The target is a helix-turn-helix domain-containing protein from Corynebacterium, and the sequence used may be a single domain of it. Its site is mostly helical, with an adjoining loop near the N-terminus, and mixes exposed arginines with nonpolar side chains. The binder is an antibody Fv.

Target sequence: MPESPRSPRALYPAWPHDEHVINPAHEVVQRFARAVERLALRTSTSDVARACNLPVATVSSVVRGAAWPSTLTLAKLEHGTGHHLWRVREKKHRIPPQ

Starting design: VH: EVQLVQSGAEVKKPGESLKISCKGSGYTFTSYFIGWVRQMPGKGLEWMGIIDPEDSESRYSPSFQGQVTISADKSISTAYLQWSSLKASDTAMYYCARLYISEAGGSFWGQGTLVTVSS VL: DIVMTQSPDSLAVSLGERATINCKSSQSFNGSDKSDNELAWYQQKPGQPPKLLIYWASTRASGVPDRFSGSGSGTDFTLTISSLQAEDVAVYYCQQSQYSPRTFGQGTKVEIK

The predicted pose of the binder on its target:
């Protein structure tokens, strides 16, 4: 069943800098993609990939929005770069803590 | 709508200082890096360095390290390129550009600032 | 630094004919997919800043005519203008941003024969 999910780039033509990302989950991924982009601009896509033990294509895919990144890719990017890249907006809890 | 507007042409003598500017408008200035490019007369394009306007962290290409200072003032959406002591070999056109890895957000360059250094 | 070497240094082509510019990198780009190579092509006309034509080796930038195309991967990249127009007289630069620092090729001047 070769049905591809709609990618960030397909939904948002200016990803990761699209100004019309209103879906809250998509916006968090967009901010993640911009954070990765900033690290790659400071060094290079190749340096980020090497630091994270990821293919260059995977890092490039996160930035350009070719696919929604997996949680393993998110973890490898944070671990390898040493940066907190995944940031949810501060909001009141909708599911109360225990 | 997005624009990078650079300061005007400069004619200087060797040993003088100079600070040229690049003002961004039509976008959130601190969301993008600014890079500076040199083009000597009749020559190609050379990346000089980049700056993150959010925290003013700059990085230089090796041949420009220690030769210029790149800075930014985010309160007025402006990046700067600065020499403490100009040389005749600094005669060139200087461009600022908004950087990105993905071109989906567009490509934006300043109009250029011609710097002429002659005795 | 990664050296990008263009060939030829200048090129004279008749209106409506094909112009081909090559760019070779001193280091292979890692990636099996051509769309992941961070190789760009810029056009610069006299007195103007560079204008982006192609990014990621083969993707046309918005508003760029379809007579411009990019191809290649690894170390060898090509810009093709399928039918040269008078307004295409310019200097063309390849640029890599896959490795730090980003670097330009030396440029190729395209003229009408």
């Amino acid at each position: 069943m070769p049905e591809s999910p709609r990618s960030p780039r397909a939904l948002y033509p200016a990803w990761p800098h699209d100004e019309h990302v209103i879906n809250p989950a998509h916006e968090v991924v967009q901010r993640f993609a911009r954070a990765v982009e900033r690290l790659a601009l400071r060094t290079s896509t190749s340096d980020v990939a090497r630091a994270c033990n990821l293919p260059v294509a995977t890092v490039s895919s996160v930035v350009r929005g070719a696919a929604w990144p997996s949680t393993l890719t998110l973890a490898k990017l944070e671990h390898g770069t040493g940066h907190h890249l995944w940031r949810v907006r501060e909001k009141k809890h909708r599911i109360p803590p225990q | 709508e997005v624009q990078l507007v650079q300061s005007g042409a400069e004619v200087k003598k060797p040993g003088e200082s100079l600070k040229i500017s690049c003002k961004g408008s039509g976008y959130t200035f601190t969301s993008y890096f600014i890079g500076w490019v040199r083009q000597m007369p009749g020559k190609g394009l050379e990346w000089m360095g980049i700056i993150d306007p959010e925290d003013s962290e700059s990085r230089y290409s090796p041949s420009f390290q220690g030769q210029v200072t790149i800075s930014a003032d985010k309160s007025i959406s402006t990046a700067y390129l600065q020499w403490s002591s100009l040389k005749a070999s600094d005669t060139a056109m200087y461009y600022c550009a908004r950087l990105y890895i993905s071109e989906a957000g567009g490509s934006f360059w300043g109009q250029g600032t011609l710097v002429t250094v002659s005795s | 630094d990664i050296v990008m070497t263009q060939s030829p240094d200048s090129l004279a082509v008749s209106l409506g004919e094909r112009a081909t510019i090559n760019c070779k990198s001193s280091q292979s780009f890692n990636g099996s997919d051509k769309s992941d190579n961070e190789l760009a092509w810029y056009q610069q006309k006299p007195g103007q800043p560079p204008k982006l034509l192609i990014y990621w080796a083969s993707t046309r930038a918005s508003g760029v005519p379809d007579r411009f195309s990019g191809s290649g991967s690894g170390t060898d990249f090509t810009l093709t203008i399928s039918s040269l127009q008078a307004e295409d007289v310019a200097v063309y630069y390849c640029q890599q941003s896959q490795y730090s620092p980003r670097t330009f090729g030396q440029g190729t001047k395209v003229e009408i024969k």

All structures and effects on binding described here are computed, not measured. Binder residues carry the prefix H: or L: for the heavy or light chain, target residues carry none, and numbering is sequential along each chain.

In the starting model, H:D52, H:D55 and H:E57 form salt bridges with R42, and H:D52 also pairs with R38. H:F33 and H:I101 lie against the same helix, while H:Y32 meets the loop at H17. The light chain reaches T43, T45, S46, A57 and R64. Each mutant is built from and compared with the incumbent, the best design so far, which stays in place unless stated otherwise.

## Mutant 1: H:S102D

With H:S102D, the modelled interface deteriorates sharply. This CDR-H3 serine only grazes W15, P16, E37 and R64. The mutant cannot be placed reliably on the target, so repulsion between the new carboxylate and E37 is only a conjecture.

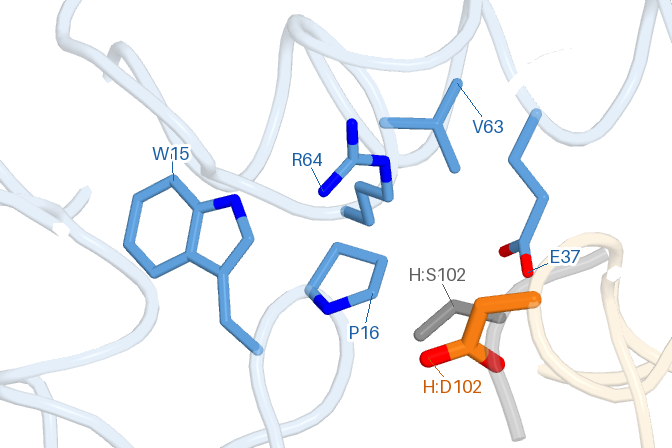
H:S102D beside W15, P16, E37 and R64, with the old side chain gray, the new one orange and target residues blue. These views use one predicted model apiece and draw its polar contacts as dashes; a bond that most other predictions lack is treated as absent in the text.

## Mutant 2: H:Y32T/H:L99Y

The pair H:Y32T/H:L99Y causes a large deterioration of the modelled interface. Beforehand, H:Y32 in CDR-H1 rests against H17 and hydrogen-bonds to it, and H:L99 in CDR-H3 brushes L41. Threonine may be too short or the new tyrosine too bulky, but no dependable structure emerges and the effects cannot be separated.

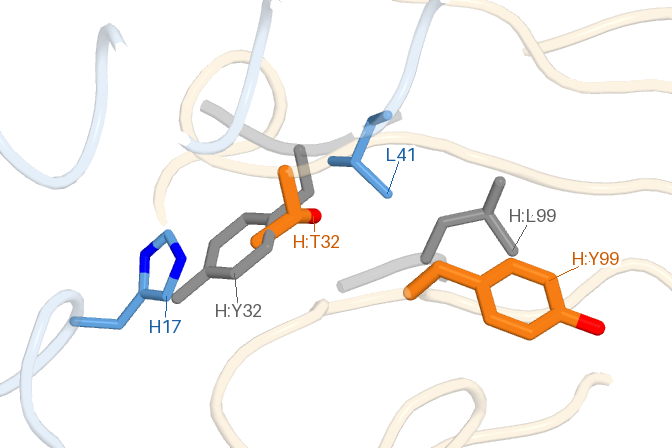
H:Y32T/H:L99Y with target residues H17 and L41.

## Mutant 3: H:S102W

H:S102W makes the modelled interface deteriorate. The serine's light contacts leave open how much room surrounds it, and an indole may not fit between the W15 loop and the helices. The mutant's placement is too uncertain to confirm this.

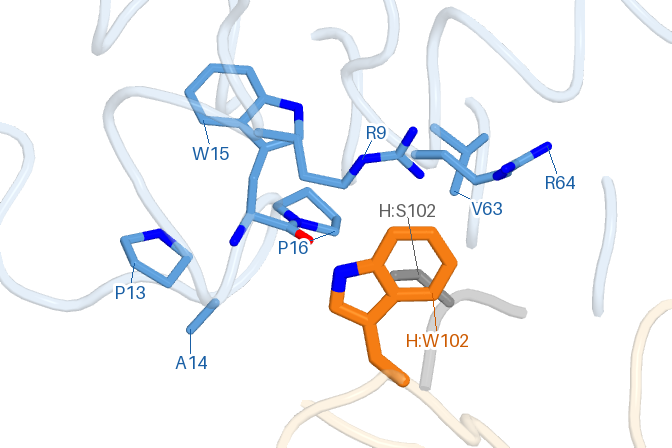
H:S102W among R9, the P13 to P16 stretch, V63 and R64.

## Mutant 4: L:E38D

Under L:E38D, the modelled interface deteriorates severely. The CDR-L1 glutamate hydrogen-bonds to T45, and aspartate offers the same charge on a chain one methylene shorter. Lost reach is a plausible cause, although the mutant yields no trustworthy arrangement to inspect.

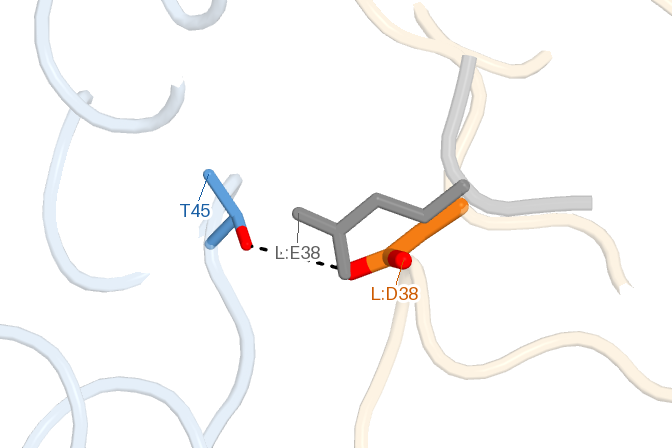
L:E38D next to target residue T45.

## Mutant 5: H:F33L

With H:F33L, the modelled interface improves, and this mutant becomes the incumbent. Leucine at this CDR-H1 position lies against R38, L41 and R42, as phenylalanine does. Nearby, H:I50 now meets R42 and H:L99 settles against L41, although L:S100 loses its hydrogen bond to the T43 backbone. The smaller side chain probably lets its neighbours approach the helix while preserving nonpolar contact.

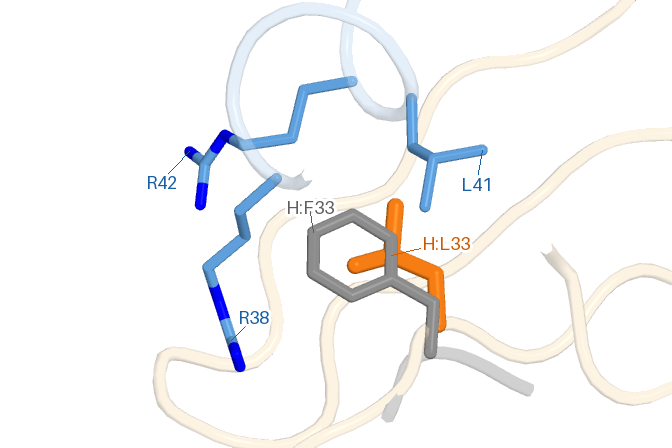
H:F33L with R38, L41 and R42.

## Mutant 6: H:D52Y/L:D36E

Combining H:D52Y/L:D36E makes the modelled interface deteriorate greatly. In the incumbent, H:D52 in CDR-H2 forms salt bridges with R38 and R42, and L:D36 in CDR-L1 rests on A57. Tyrosine cannot supply that charge pairing, which makes it the likelier culprit, but the mutant has no reliable geometry and neither edit is isolated.

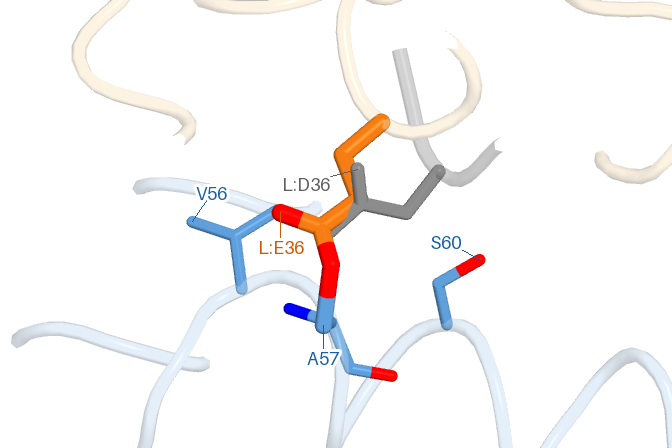
The L:D36E edit near V56, A57 and S60.

## Mutant 7: L:E38D

When L:E38D is made on the H:F33L background, the modelled interface again deteriorates steeply. This time the contacts can be read: aspartate loses the T45 hydrogen bond and finds no lasting partner. H:L99 also leaves L41 and L:W56 leaves S60, while L:S100 gains contact with T43. This supports the inference that glutamate's length matters.

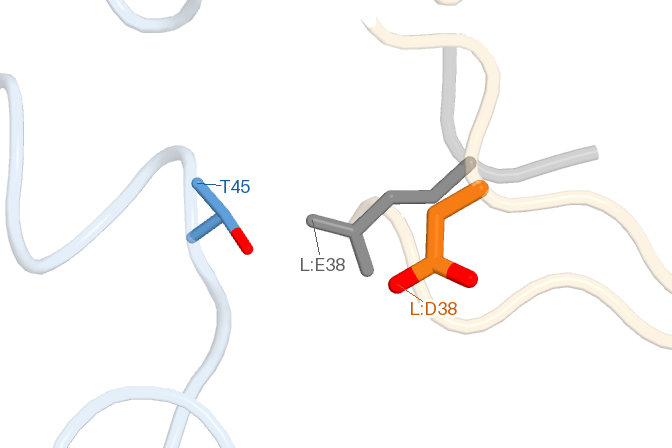
L:E38D and the target's T45.

## Mutant 8: H:E57D

H:E57D leaves the modelled interface essentially unchanged and is not carried forward. The CDR-H2 glutamate lies against R42 in the incumbent, whereas aspartate forms a salt bridge with it. H:R59 meanwhile loses its hydrogen bond to the R42 backbone, so gain and loss may cancel.

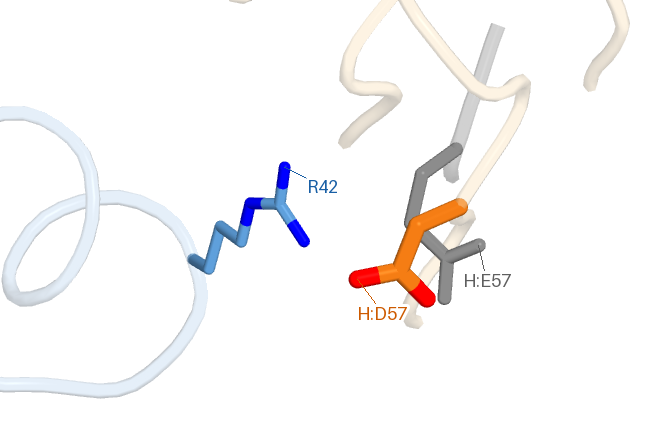
H:E57D beside R42.

## Mutant 9: H:Y32F/H:I101S

With H:Y32F/H:I101S, the modelled interface deteriorates. Phenylalanine stays against H17 but lacks the hydroxyl that bonds to it. In CDR-H3, serine exchanges isoleucine's packing against E37, A40, L41 and V63 for a hydrogen bond to E37. The H:R59 bond to R42 and the L:W56 contact with S60 also disappear. Uncovering the nonpolar patch seems costly, though this mutant alone cannot apportion the loss.

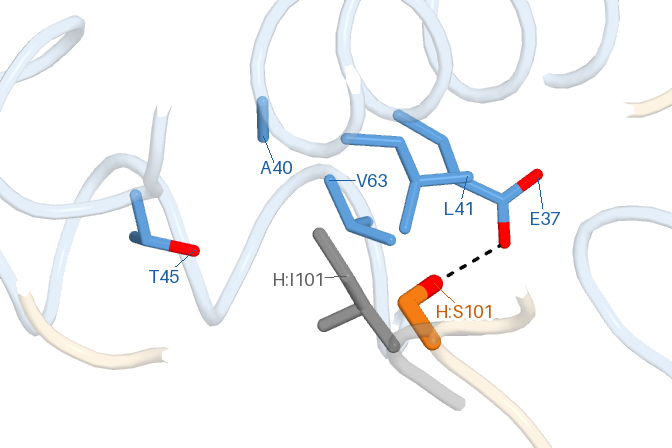
The H:I101S edit among E37, A40, L41 and V63.

## Mutant 10: H:Y100T/L:D36S

H:Y100T/L:D36S improves the modelled interface, and both edits join H:F33L in the incumbent. The CDR-H3 tyrosine only skims E37 and L41, whereas threonine sits against H17. The light-chain serine keeps aspartate's contact with A57, and H:I50 withdraws from R42. The benefit could come from the H17 contact, from shedding an underused ring or from removing a charge, so neither edit can take the credit alone.

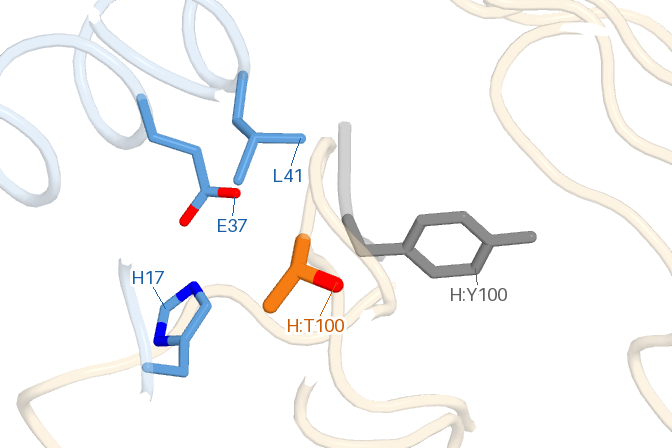
The H:Y100T edit with H17, E37 and L41.

## Mutant 11: H:I101S

Made alone, H:I101S causes the modelled interface to deteriorate. Serine keeps the backbone hydrogen bond to E37 and adds one from its side chain, but gives up A40, L41 and V63. Its neighbours shift too: H:T100 trades H17 for a bond to E37, and H:S102 releases the W15 backbone. New polar contacts apparently cannot replace a branched hydrocarbon on this patch.

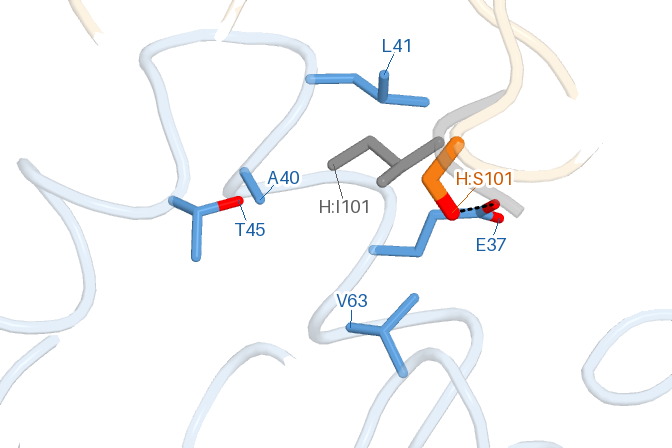
H:I101S with E37, A40, L41, T45 and V63.

## Mutant 12: H:Y32F

After H:Y32F, the modelled interface holds about steady, and the incumbent keeps its tyrosine. The ring still lies against H17, while the hydrogen bond vanishes. The ring therefore seems to matter more than the hydroxyl, which points to H:I101S as the main liability in mutant 9.

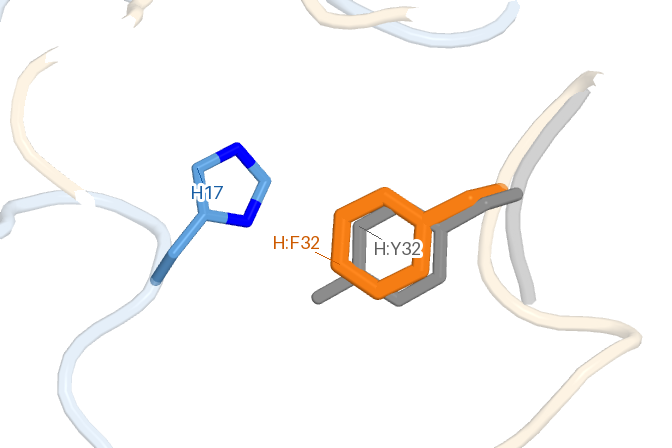
H:Y32F next to H17.

## Mutant 13: H:I101S/H:S102G

The adjacent edits H:I101S/H:S102G make the modelled interface deteriorate. H:S101 holds E37 but again abandons A40, L41 and V63. In the incumbent, H:S102 bonds to the W15 backbone and, through its own backbone, to E37; glycine keeps no stable contact. Because H:I101S is already unfavorable alone, the glycine's share is unclear.

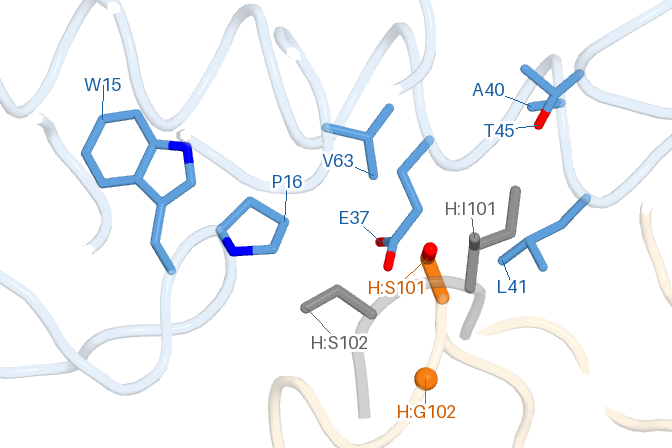
H:I101S/H:S102G amid W15, P16, E37, A40, L41 and V63.

## Mutant 14: H:S102G/H:E103L

With H:S102G/H:E103L, the modelled interface deteriorates. Glycine forfeits the hydrogen bonds to W15 and E37, while neither H:E103 nor its replacement engages the target consistently. H:I101 also loses A40, and H:A104 loses A14. A more flexible, less anchored CDR-H3 could explain this, although the leucine may contribute indirectly.

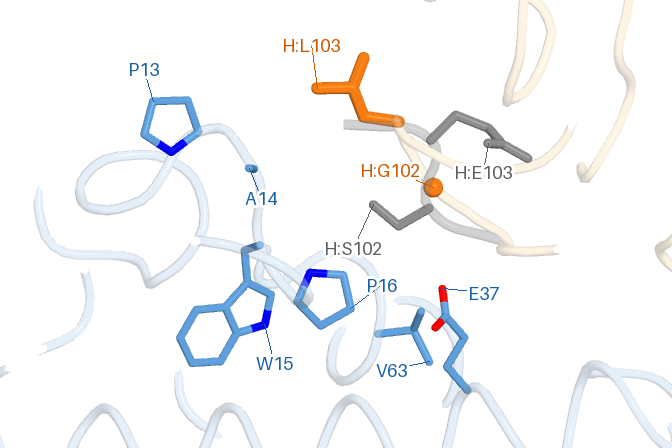
H:S102G/H:E103L near P13 to P16, E37 and V63.

## Mutant 15: L:Y99F

L:Y99F makes no appreciable difference to the modelled interface and is not retained. Either ring at this CDR-L3 position rests against S46, suggesting that the tyrosine hydroxyl adds little.

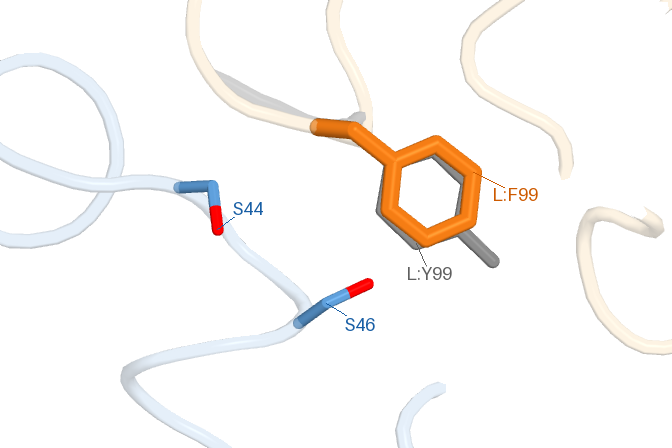
L:Y99F beside S44 and S46.

## Mutant 16: H:S102D

When H:S102D is applied to the present incumbent, the modelled interface deteriorates. Aspartate forms a salt bridge with R64 in place of serine's bonds to W15 and E37. Although L:Q98 gains hydrogen bonds to S44 and S46, H:T100 loses H17, H:A104 loses A14, and L:S35 loses its side-chain bond to R64. The new charge pair seems to draw CDR-H3 away from the target's loop.

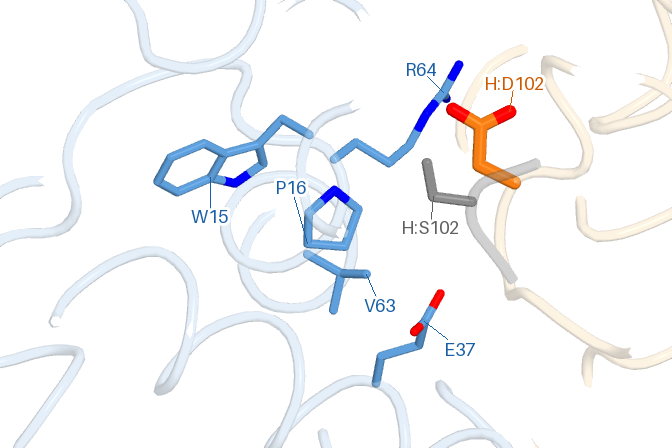
H:S102D with W15, P16, E37, V63 and R64.

## Mutant 17: H:D55A/H:T100N

H:D55A/H:T100N brings a deterioration of the modelled interface. Alanine removes a CDR-H2 salt bridge to R42, and H:E57 stops packing against that arginine. Asparagine replaces threonine's packing against H17 with a hydrogen bond. Weaker charge pairing around R42 is a reasonable explanation, but either edit could be responsible.

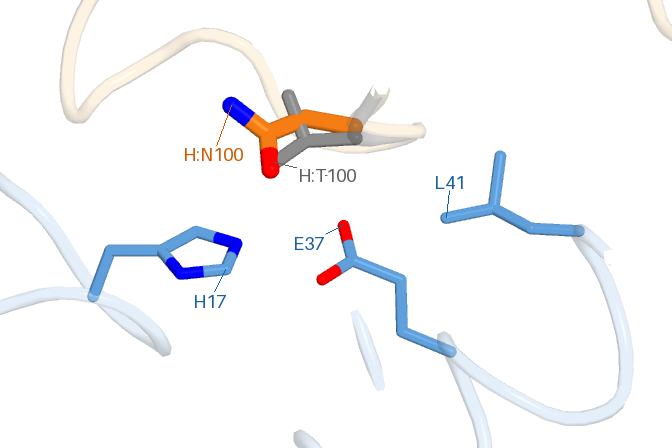
The H:T100N edit near H17, E37 and L41.

## Mutant 18: L:S35N/L:R102H

Under L:S35N/L:R102H, the modelled interface deteriorates. In CDR-L1, asparagine preserves the backbone hydrogen bond to R64, but its side chain merely leans on the arginine that serine's hydroxyl bonds to. In CDR-L3, arginine and histidine both make only marginal contact near L41. The lost hydrogen bond may matter, though it is not tested separately.

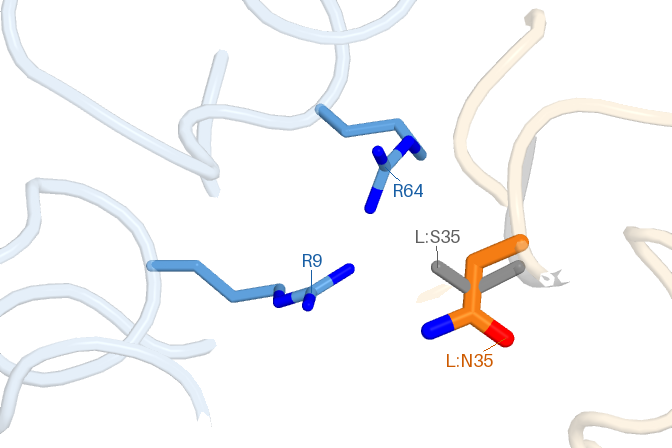
The L:S35N edit with R9 and R64.

## The final design and the needs of the site

The best design is mutant 10, which carries H:F33L/H:Y100T/L:D36S. Its modelled interface improves greatly on the starting one, and is predicted with moderate confidence.

Final design: VH: EVQLVQSGAEVKKPGESLKISCKGSGYTFTSYLIGWVRQMPGKGLEWMGIIDPEDSESRYSPSFQGQVTISADKSISTAYLQWSSLKASDTAMYYCARLTISEAGGSFWGQGTLVTVSS VL: DIVMTQSPDSLAVSLGERATINCKSSQSFNGSDKSSNELAWYQQKPGQPPKLLIYWASTRASGVPDRFSGSGSGTDFTLTISSLQAEDVAVYYCQQSQYSPRTFGQGTKVEIK

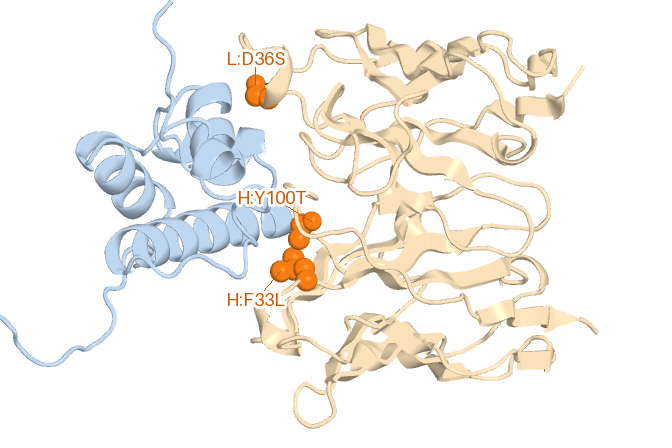
The final complex, with the target pale blue, the binder pale orange and the side chains changed by H:F33L/H:Y100T/L:D36S as orange spheres.

The predictions favor a binder that covers the nonpolar surface around L41 and meets the neighbouring arginines with acids. Leucine is preferred to phenylalanine at H:33, and isoleucine at H:101 covers A40, L41 and V63. Carboxylates at H:52 and H:55 pair with R42, the former also with R38, although their removal is tested only alongside other edits; H:57 accepts either acid.

Along the target's loop, the models favor an aromatic ring at H:32 against H17 and a small, neutral serine at H:102 bonding to W15 and E37. Threonine at H:100 and serine at L:36 are supported as a pair. In the light chain, L:38 appears to need glutamate's reach to T45, serine at L:35 bonds to R64, and either tyrosine or phenylalanine serves at L:99.

The changes to avoid, for predicted binding, are shortening L:E38, replacing H:I101 with a small polar residue, and putting an acid or a bulky ring at H:102. Removing the CDR-H2 acids or reducing H:S102 to glycine also looks unfavorable, on less direct evidence. An added hydrogen bond or salt bridge is not expected to help when it displaces the contacts that hold CDR-H3 against the helices and loop.